Designing a nanobody against a bacterial DUF3795 protein

The target is a bacterial protein containing a DUF3795 domain, and the sequence used here may be just one domain of it.

Target sequence: MADIIPLDDKLETSREKKASLRRKQKAVAVRRVVQCTNCNLKCEKCGTQVEPGAGCTQERCPHSRIPYRFCEACEEEYLDYIERIQGRGDPDCYWHNEEWIDAWRKWIDYQGSIDRYVKSKEFLRLIQEFKQP

The binder is a nanobody, a single antibody domain whose binding loops are called CDR1, CDR2 and CDR3. Its residues are numbered sequentially along the chain, without an antibody numbering scheme.

Starting nanobody sequence: QVQLQESGGGLVQAGGSLRLSCAASGSISDFFSVGWYRQAPGKQRELVAHSSVRRSPKYADSVKGRFTISRDNAKNTVYLQMNSLKPEDTAVYYCNALEFRGGDDIEQYWGQGTQVTVSS

In silico complex, binder last:
Amino acid sequence: MADIIPLDDKLETSREKKASLRRKQKAVAVRRVVQCTNCNLKCEKCGTQVEPGAGCTQERCPHSRIPYRFCEACEEEYLDYIERIQGRGDPDCYWHNEEWIDAWRKWIDYQGSIDRYVKSKEFLRLIQEFKQP
Amino acid sequence: QVQLQESGGGLVQAGGSLRLSCAASGSISDFFSVGWYRQAPGKQRELVAHSSVRRSPKYADSVKGRFTISRDNAKNTVYLQMNSLKPEDTAVYYCNALEFRGGDDIEQYWGQGTQVTVSS
């Protein structure tokens, strides 16, 4: 019993360890995209905690249409970025130069790519498989 | 689609006042920016005033202290109060609104314009 059980236990333990590693791998892959359990409480750009409804608590609030959840500082930057691509940014913010604009554009492009990925067939399958051990 | 319609223009003597109105067919609370532009004959359209979310209103230097932009969300109307008018303020005034479409895509809406004429 014990002599054969150690060998059989090693084979079952190896399969169990591989399955556990795969589940951990799936969890990591999901978390890298979804970011965190409390994503509704964190700025999408810098990760700073945001207060629910800070500056707007109703569906008719003007910034409720902003496509990202930002802390106050990142929201101000995003809005200045938008104004600059409209040709009317804050002229006193000299550090909001061409390179700064390019960085914001690329961040927005990346968010679009992530949105497409989380809606992809393969990612939705990953979510289903992660929920079912 | 949102439509914008200006009103309140007309002929006024220098030193006088006018209030322009811009009625929106949709909710103005959906715009991240509303504003007024003007274009005098033979000149380029220039920004007069705009109000963006979370920012103080901004004004062209030529109108600071004389013009005030405001909104009334209940009436879906944007206003431009113009005081101490000068002949140089003579122009067609246009209402403008900007709405997010996603990411950094912006939808622009323009009114047809209202004439303001300031006589000396």

The site on the target is mostly helical. It includes acidic residues (Glu72, Glu75, Glu76, Asp80, Glu83), hydrophobic and aromatic ones (Tyr78, Leu79, Tyr81, Ile82, Ile85, Ile108) and the polar Gln86, with Arg65, Pro67 and Arg88 in adjoining loops. All structures and binding effects described here are computed estimates, which only experiments could confirm. Each candidate is made by changing the nanobody of the working design, the best so far, and is compared with it.

What happens with Arg54→Lys in CDR2? It is predicted to be tolerated, with about the same result, and the working design stays as it is. Arginine forms a salt bridge with the target's Glu75, packs against His63, Glu75 and Leu79, and hydrogen bonds to the backbone of target Ala54. Lysine keeps only the bridge and packing with Glu75, and the nanobody's Val53 and Arg55 also lose some packing. Arginine's additional contacts therefore seem dispensable.

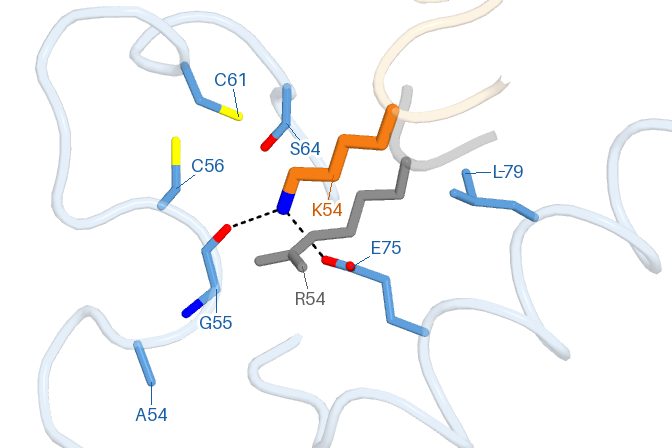
Arg54→Lys near target Ala54, Glu75 and Leu79, with the old side chain gray, the new one orange and target residues blue, as in every close-up. These views use one predicted model apiece and draw its polar contacts as dashes; the text follows the consensus of the predictions, so the two can differ.

How does Ser29→Tyr + Ser33→Lys fare in CDR1? The calculation strongly disfavors it, and it is set aside. Ser29 lies against the target's Arg60, and Ser33 hydrogen bonds to Arg88. The candidate cannot be placed reliably on the target, so there are no new contacts to read. A lysine beside Arg88 could be repelled, or tyrosine could be too bulky, but the two effects cannot be separated.

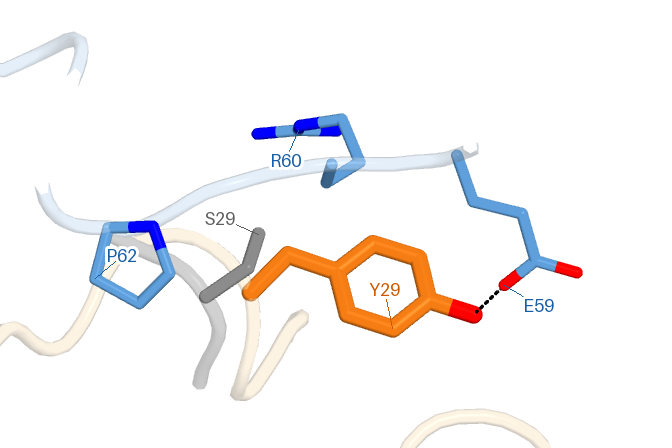
Ser29→Tyr with target Glu59, Arg60 and Pro62.

What about Ile106→Val in CDR3? This candidate comes out ahead in the prediction and becomes the working design. Isoleucine rests on the target's Ile82, whereas valine, one carbon smaller, rests on Gln86. Elsewhere, the nanobody's Arg55 gains a salt bridge to Glu83, while its Asn96 hydrogen bonds to Arg88 and its Leu98 packs against that same arginine. The smaller side chain may let the nanobody settle more comfortably against the helix.

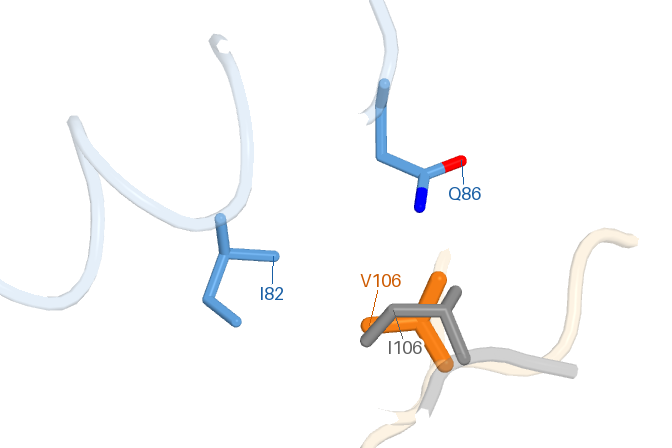
Ile106→Val with target Ile82 and Gln86.

Where does Arg54→Asp + Phe100→Gln, spanning CDR2 and CDR3, leave us? It is predicted to be very damaging and is not kept. In the working design, Arg54 pairs with the target's Glu75, and Phe100 lies across Arg65, Ile66, Tyr78, Leu79 and Ile82. With both replaced, no dependable binding arrangement emerges. Aspartate would bring a negative charge toward a glutamate, and glutamine would put a polar group on a largely greasy patch. Either could account for the result.

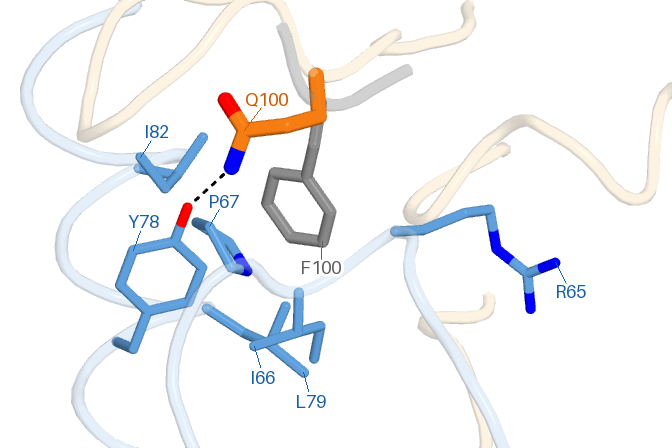
Phe100→Gln with target Arg65, Ile66, Tyr78, Leu79 and Ile82.

What does Ser52→Tyr + Arg55→Lys do in CDR2? It comes out behind in the prediction, so the working design stands. Ser52 hydrogen bonds to the target's Glu83, while tyrosine instead leans on Leu79. Arg55 touches Leu79 and forms salt bridges with Asp80 and Glu83, while lysine pairs with Glu76. Some contacts appear elsewhere, but the nanobody's Phe32 leaves Ile82, and its Ser33 and Leu47 lose touch with Arg88. This suggests a shifted interface, though neither change can be blamed individually.

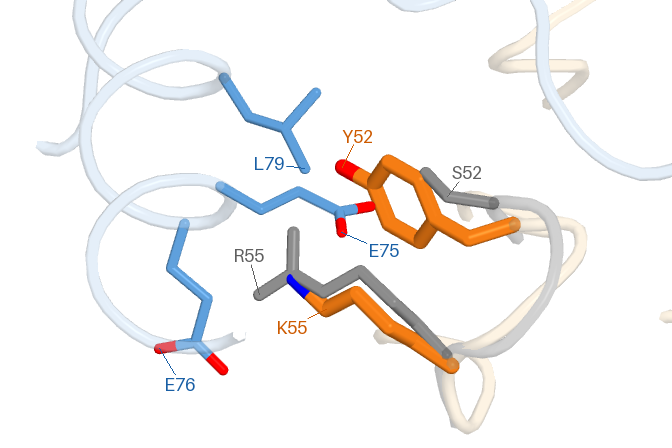
Arg55→Lys and Ser52→Tyr near target Glu75, Glu76 and Leu79, with the old binder laid onto the new pose.

Now take Ser52→Arg in CDR2 + Gly103→Thr in CDR3: what should we expect? The pair is expected to hurt badly and is dropped. Ser52 bonds to the target's Glu83, and the backbone of Gly103 bonds to Tyr78, but the candidate's position is too uncertain to say what replaces them. Arginine might seem a natural partner for glutamate, yet it needs much more room than serine. Threonine adds bulk where glycine has no side chain and restricts how the loop can bend. Crowding at either position is plausible.

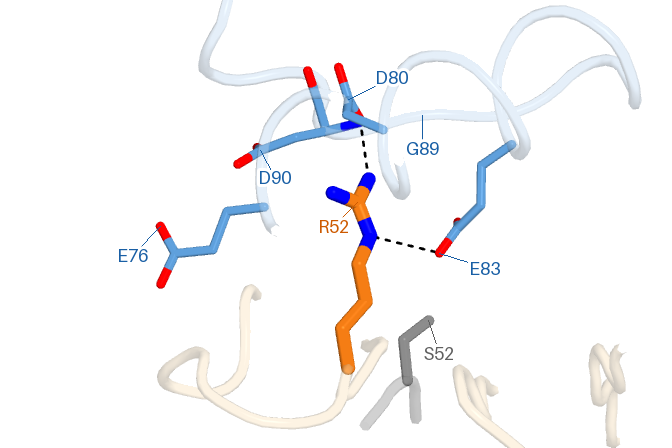
Ser52→Arg with target Glu76, Asp80 and Glu83.

How does Ser52→Val + Phe100→Ile, in the same two loops, compare? The calculation favors it, and both changes enter the working design. Val52 packs against the target's Glu83 in place of serine's hydrogen bond. Ile100 keeps Tyr78 and picks up Pro67, giving up the rest of phenylalanine's broad footprint. The nanobody's Arg55 trades its bridge to Glu83 for one to Glu76, and Ser33 and Leu47 let go of Arg88. Compact, branched hydrophobic side chains may fit these spots well, although the credit belongs to the pair.

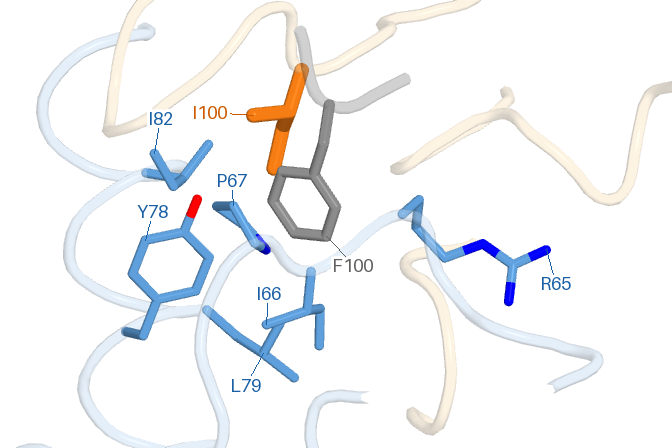
Phe100→Ile with target Pro67, Tyr78, Leu79 and Ile82.

What follows from His50→Tyr in CDR2 + Gly103→Trp in CDR3? The candidate falls far behind in the prediction and is discarded. His50 packs against and hydrogen bonds to the target's Glu83 and Arg88, while Gly103 holds Tyr78 through its backbone. The modelling finds no convincing placement for the altered nanobody. Both replacements are larger, tryptophan dramatically so, and a lack of space at either position is a reasonable guess.

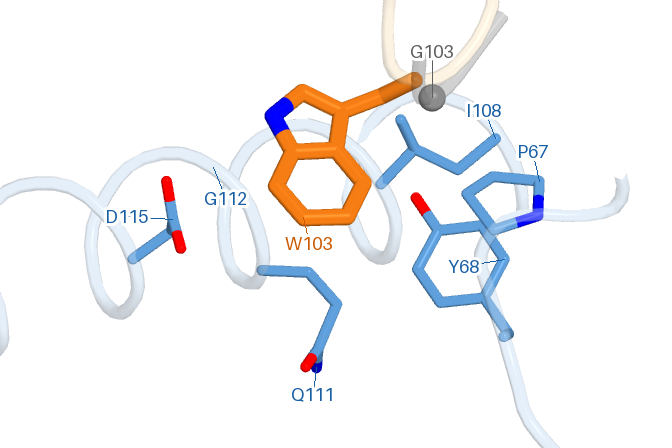
Gly103→Trp with target Pro67, Tyr68, Ile108 and Gln111.

What is the effect of Phe32→Tyr in CDR1? The prediction is essentially unchanged, and the change is not adopted. The ring still sits on the target's Leu79 and Ile82, and the added hydroxyl allows a hydrogen bond to Glu83. The nanobody's Ser33 regains Arg88 and Val106 settles on Gln86, but His50 loses its bond to Glu83, Val52 its packing there, and Gln108 its bond to Gln86. The gains and losses appear to cancel, so a new hydrogen bond need not mean a better design.

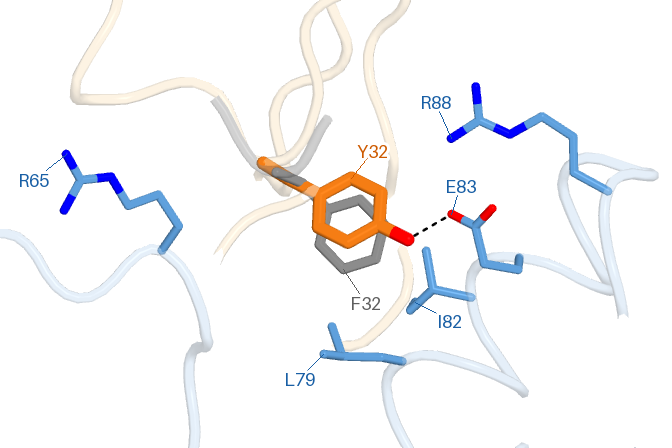
Phe32→Tyr with target Leu79, Ile82, Glu83 and Arg88.

And Leu98→Val + Asp104→Ser, both in CDR3? This pair is predicted to be damaging, and the working design is retained. Valine touches the target's Gln86 as leucine does. Serine preserves aspartate's hydrogen bond and packing with Tyr81, but no longer reaches Ile85 or Ile108. The nanobody's Val106 gains contact with Gln86 while its Gln108 loses the bond there. Shortening both side chains may leave this part of the interface less well filled, though their separate contributions are unknown.

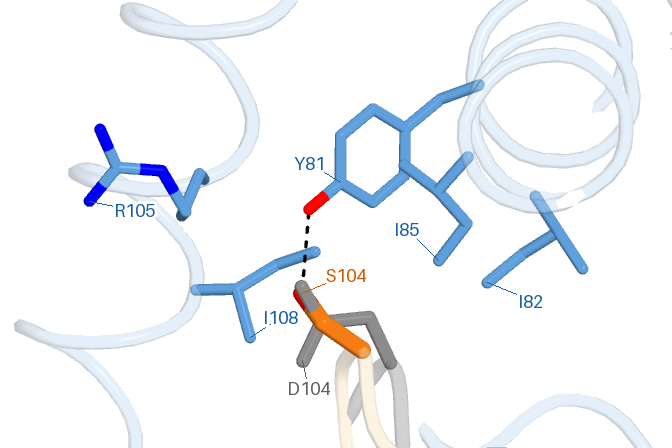
Asp104→Ser with target Tyr81, Ile85 and Ile108.

What does the calculation make of Arg54→His in CDR2? It is predicted to be tolerated, with no clear gain or loss, so arginine stays. Histidine replaces the salt bridge and packing at the target's Glu75 with a hydrogen bond, and the nanobody's Val52 gains contact with Leu79. Taken with the lysine result, this suggests that a polar partner for Glu75 is enough, even without a full positive charge.

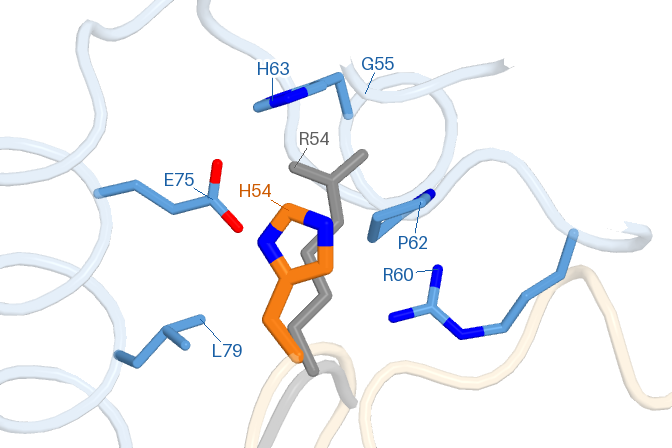
Arg54→His with target His63, Glu75 and Leu79.

How does Phe32→Tyr in CDR1 + Arg55→Phe in CDR2 turn out? The combination is predicted to be advantageous and becomes the working design. Tyr32 keeps the target's Leu79 and Ile82 and adds packing and a hydrogen bond with Glu83. Phe55 gives up arginine's salt bridge to Glu76 and hydrogen bond to that residue's backbone, lying instead against Glu76 and Leu79. Nearby, the nanobody's Val53 gains Leu79 and its Arg54 pairs with Glu72, while its Gln108 loses the bond to Gln86.

Since Phe32→Tyr alone makes little difference, the gain points to Phe55, at least alongside Tyr32. Even among acidic residues, covering a leucine and the carbon portion of a glutamate with a ring may be worth more than an exposed salt bridge.

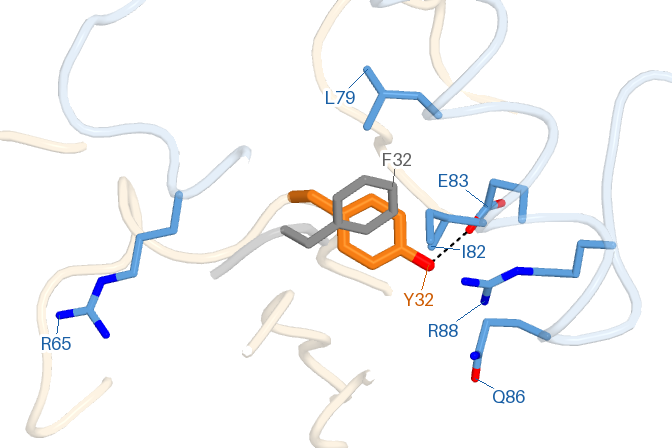
Phe32→Tyr with target Leu79, Ile82, Glu83 and Gln86.

What comes of Ser29→Arg in CDR1 + Gly103→Asp in CDR3? The calculation disfavors it by a wide margin, and neither change is carried forward. Ser29 only grazes the target's Ser64, and Gly103 still makes its backbone bond to Tyr78. No trustworthy complex is obtained for the candidate. Threonine, tryptophan and aspartate at position 103 all accompany this kind of result, which suggests a need for glycine. Each comes with a second change, however, and both replacements of Ser29 also occur in strongly disfavored pairs.

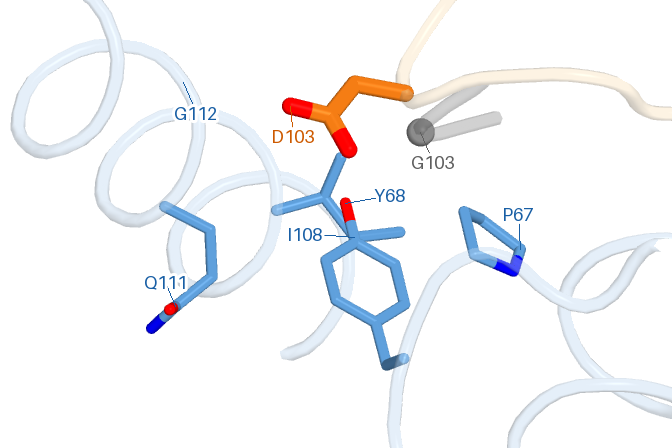
Gly103→Asp near target Pro67, Tyr68 and Ile108, with the variant laid onto the earlier design's pose.

What about Val52→Tyr in CDR2 + Ile100→Tyr in CDR3? It is expected to hurt severely and is left behind. Val52 sits against the target's Glu83 and Ile100 against Pro67 and Tyr78, whereas the double tyrosine candidate has no well-defined position on the target. Every large residue tried at position 52 belongs to a disfavored pair, so space there may be limited. Position 100 accommodates phenylalanine in earlier designs, so a ring alone is a less persuasive explanation there, though the hydroxyl could matter.

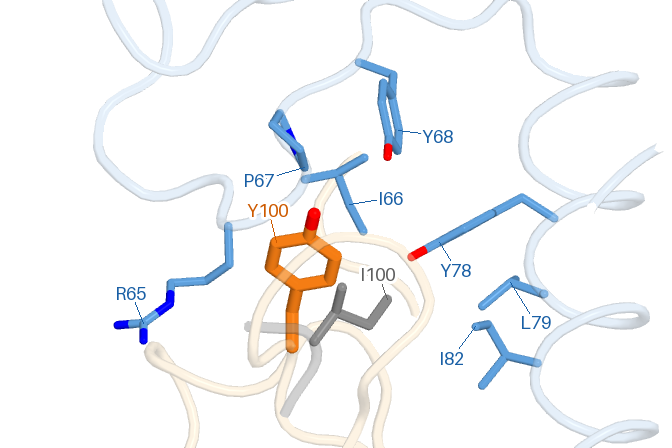
Ile100→Tyr with target Pro67, Tyr68, Tyr78 and Ile82.

What does Val106→Leu do in CDR3? It comes out behind in the prediction, and valine remains. Leucine extends valine's contact with the target's Gln86 to Ile82 and Ile85. Yet the nanobody loses the salt bridge from its Asp30 to Arg65, the hydrogen bond from its framework Tyr37 to Arg88, and the packing of Val52 on Glu83. With valine also ahead of isoleucine, the likely lesson is that extra bulk here improves local packing at the expense of the overall fit.

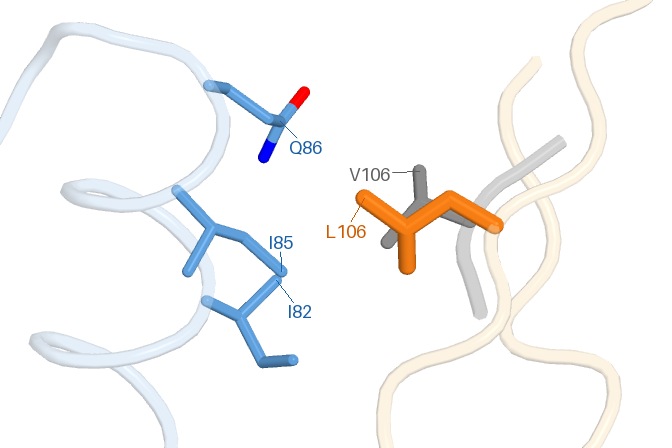
Val106→Leu with target Ile82, Ile85 and Gln86.

The best design overall carries Phe32→Tyr + Ser52→Val + Arg55→Phe + Phe100→Ile + Ile106→Val. It is far ahead of the starting nanobody in the prediction, and its modelled interface is moderately confident.

Final nanobody sequence: QVQLQESGGGLVQAGGSLRLSCAASGSISDFYSVGWYRQAPGKQRELVAHSVVRFSPKYADSVKGRFTISRDNAKNTVYLQMNSLKPEDTAVYYCNALEIRGGDDVEQYWGQGTQVTVSS

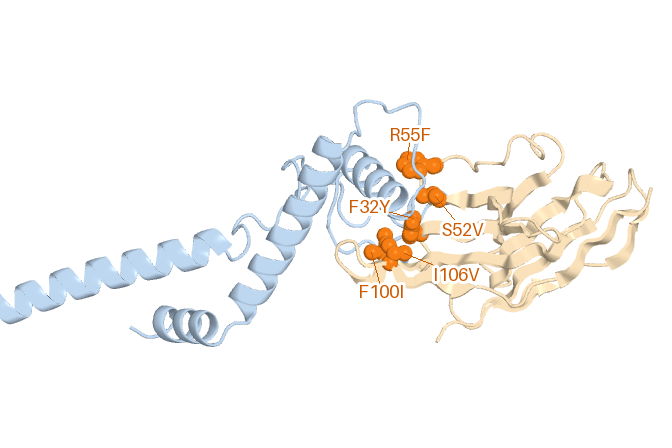
The whole final complex, with the target pale blue, the binder pale orange and the side chains that differ from the start as orange spheres.

What, then, does this target want from a binder? The predictions favor hydrophobic coverage of its helical face: aromatic nanobody residues at 32 and 55 and Val53 around the target's Leu79, with the ring at 32 also reaching Ile82. They favor compact, branched side chains at 52 against Glu83, at 100 against Pro67 and Tyr78, and at 106 against Gln86. The evidence is most direct for Val106, since Val52 and Ile100 are only introduced together.

Polar contacts complete the modelled interface. Position 54 accepts arginine, lysine or histidine facing the target's glutamates. The nanobody's Gly103 bonds to Tyr78 through its backbone and Asp104 bonds to Tyr81, while Tyr37 and His50 meet Arg88, and Asp30 and Glu99 pair with Arg65.

The predictions argue against anything larger than valine among the residues tried at 106. On the weaker evidence of paired changes, they also discourage replacing Gly103, enlarging positions 29, 33, 50 or 52, putting an acid at 54 or a polar group at 100, and shortening 98 and 104 together.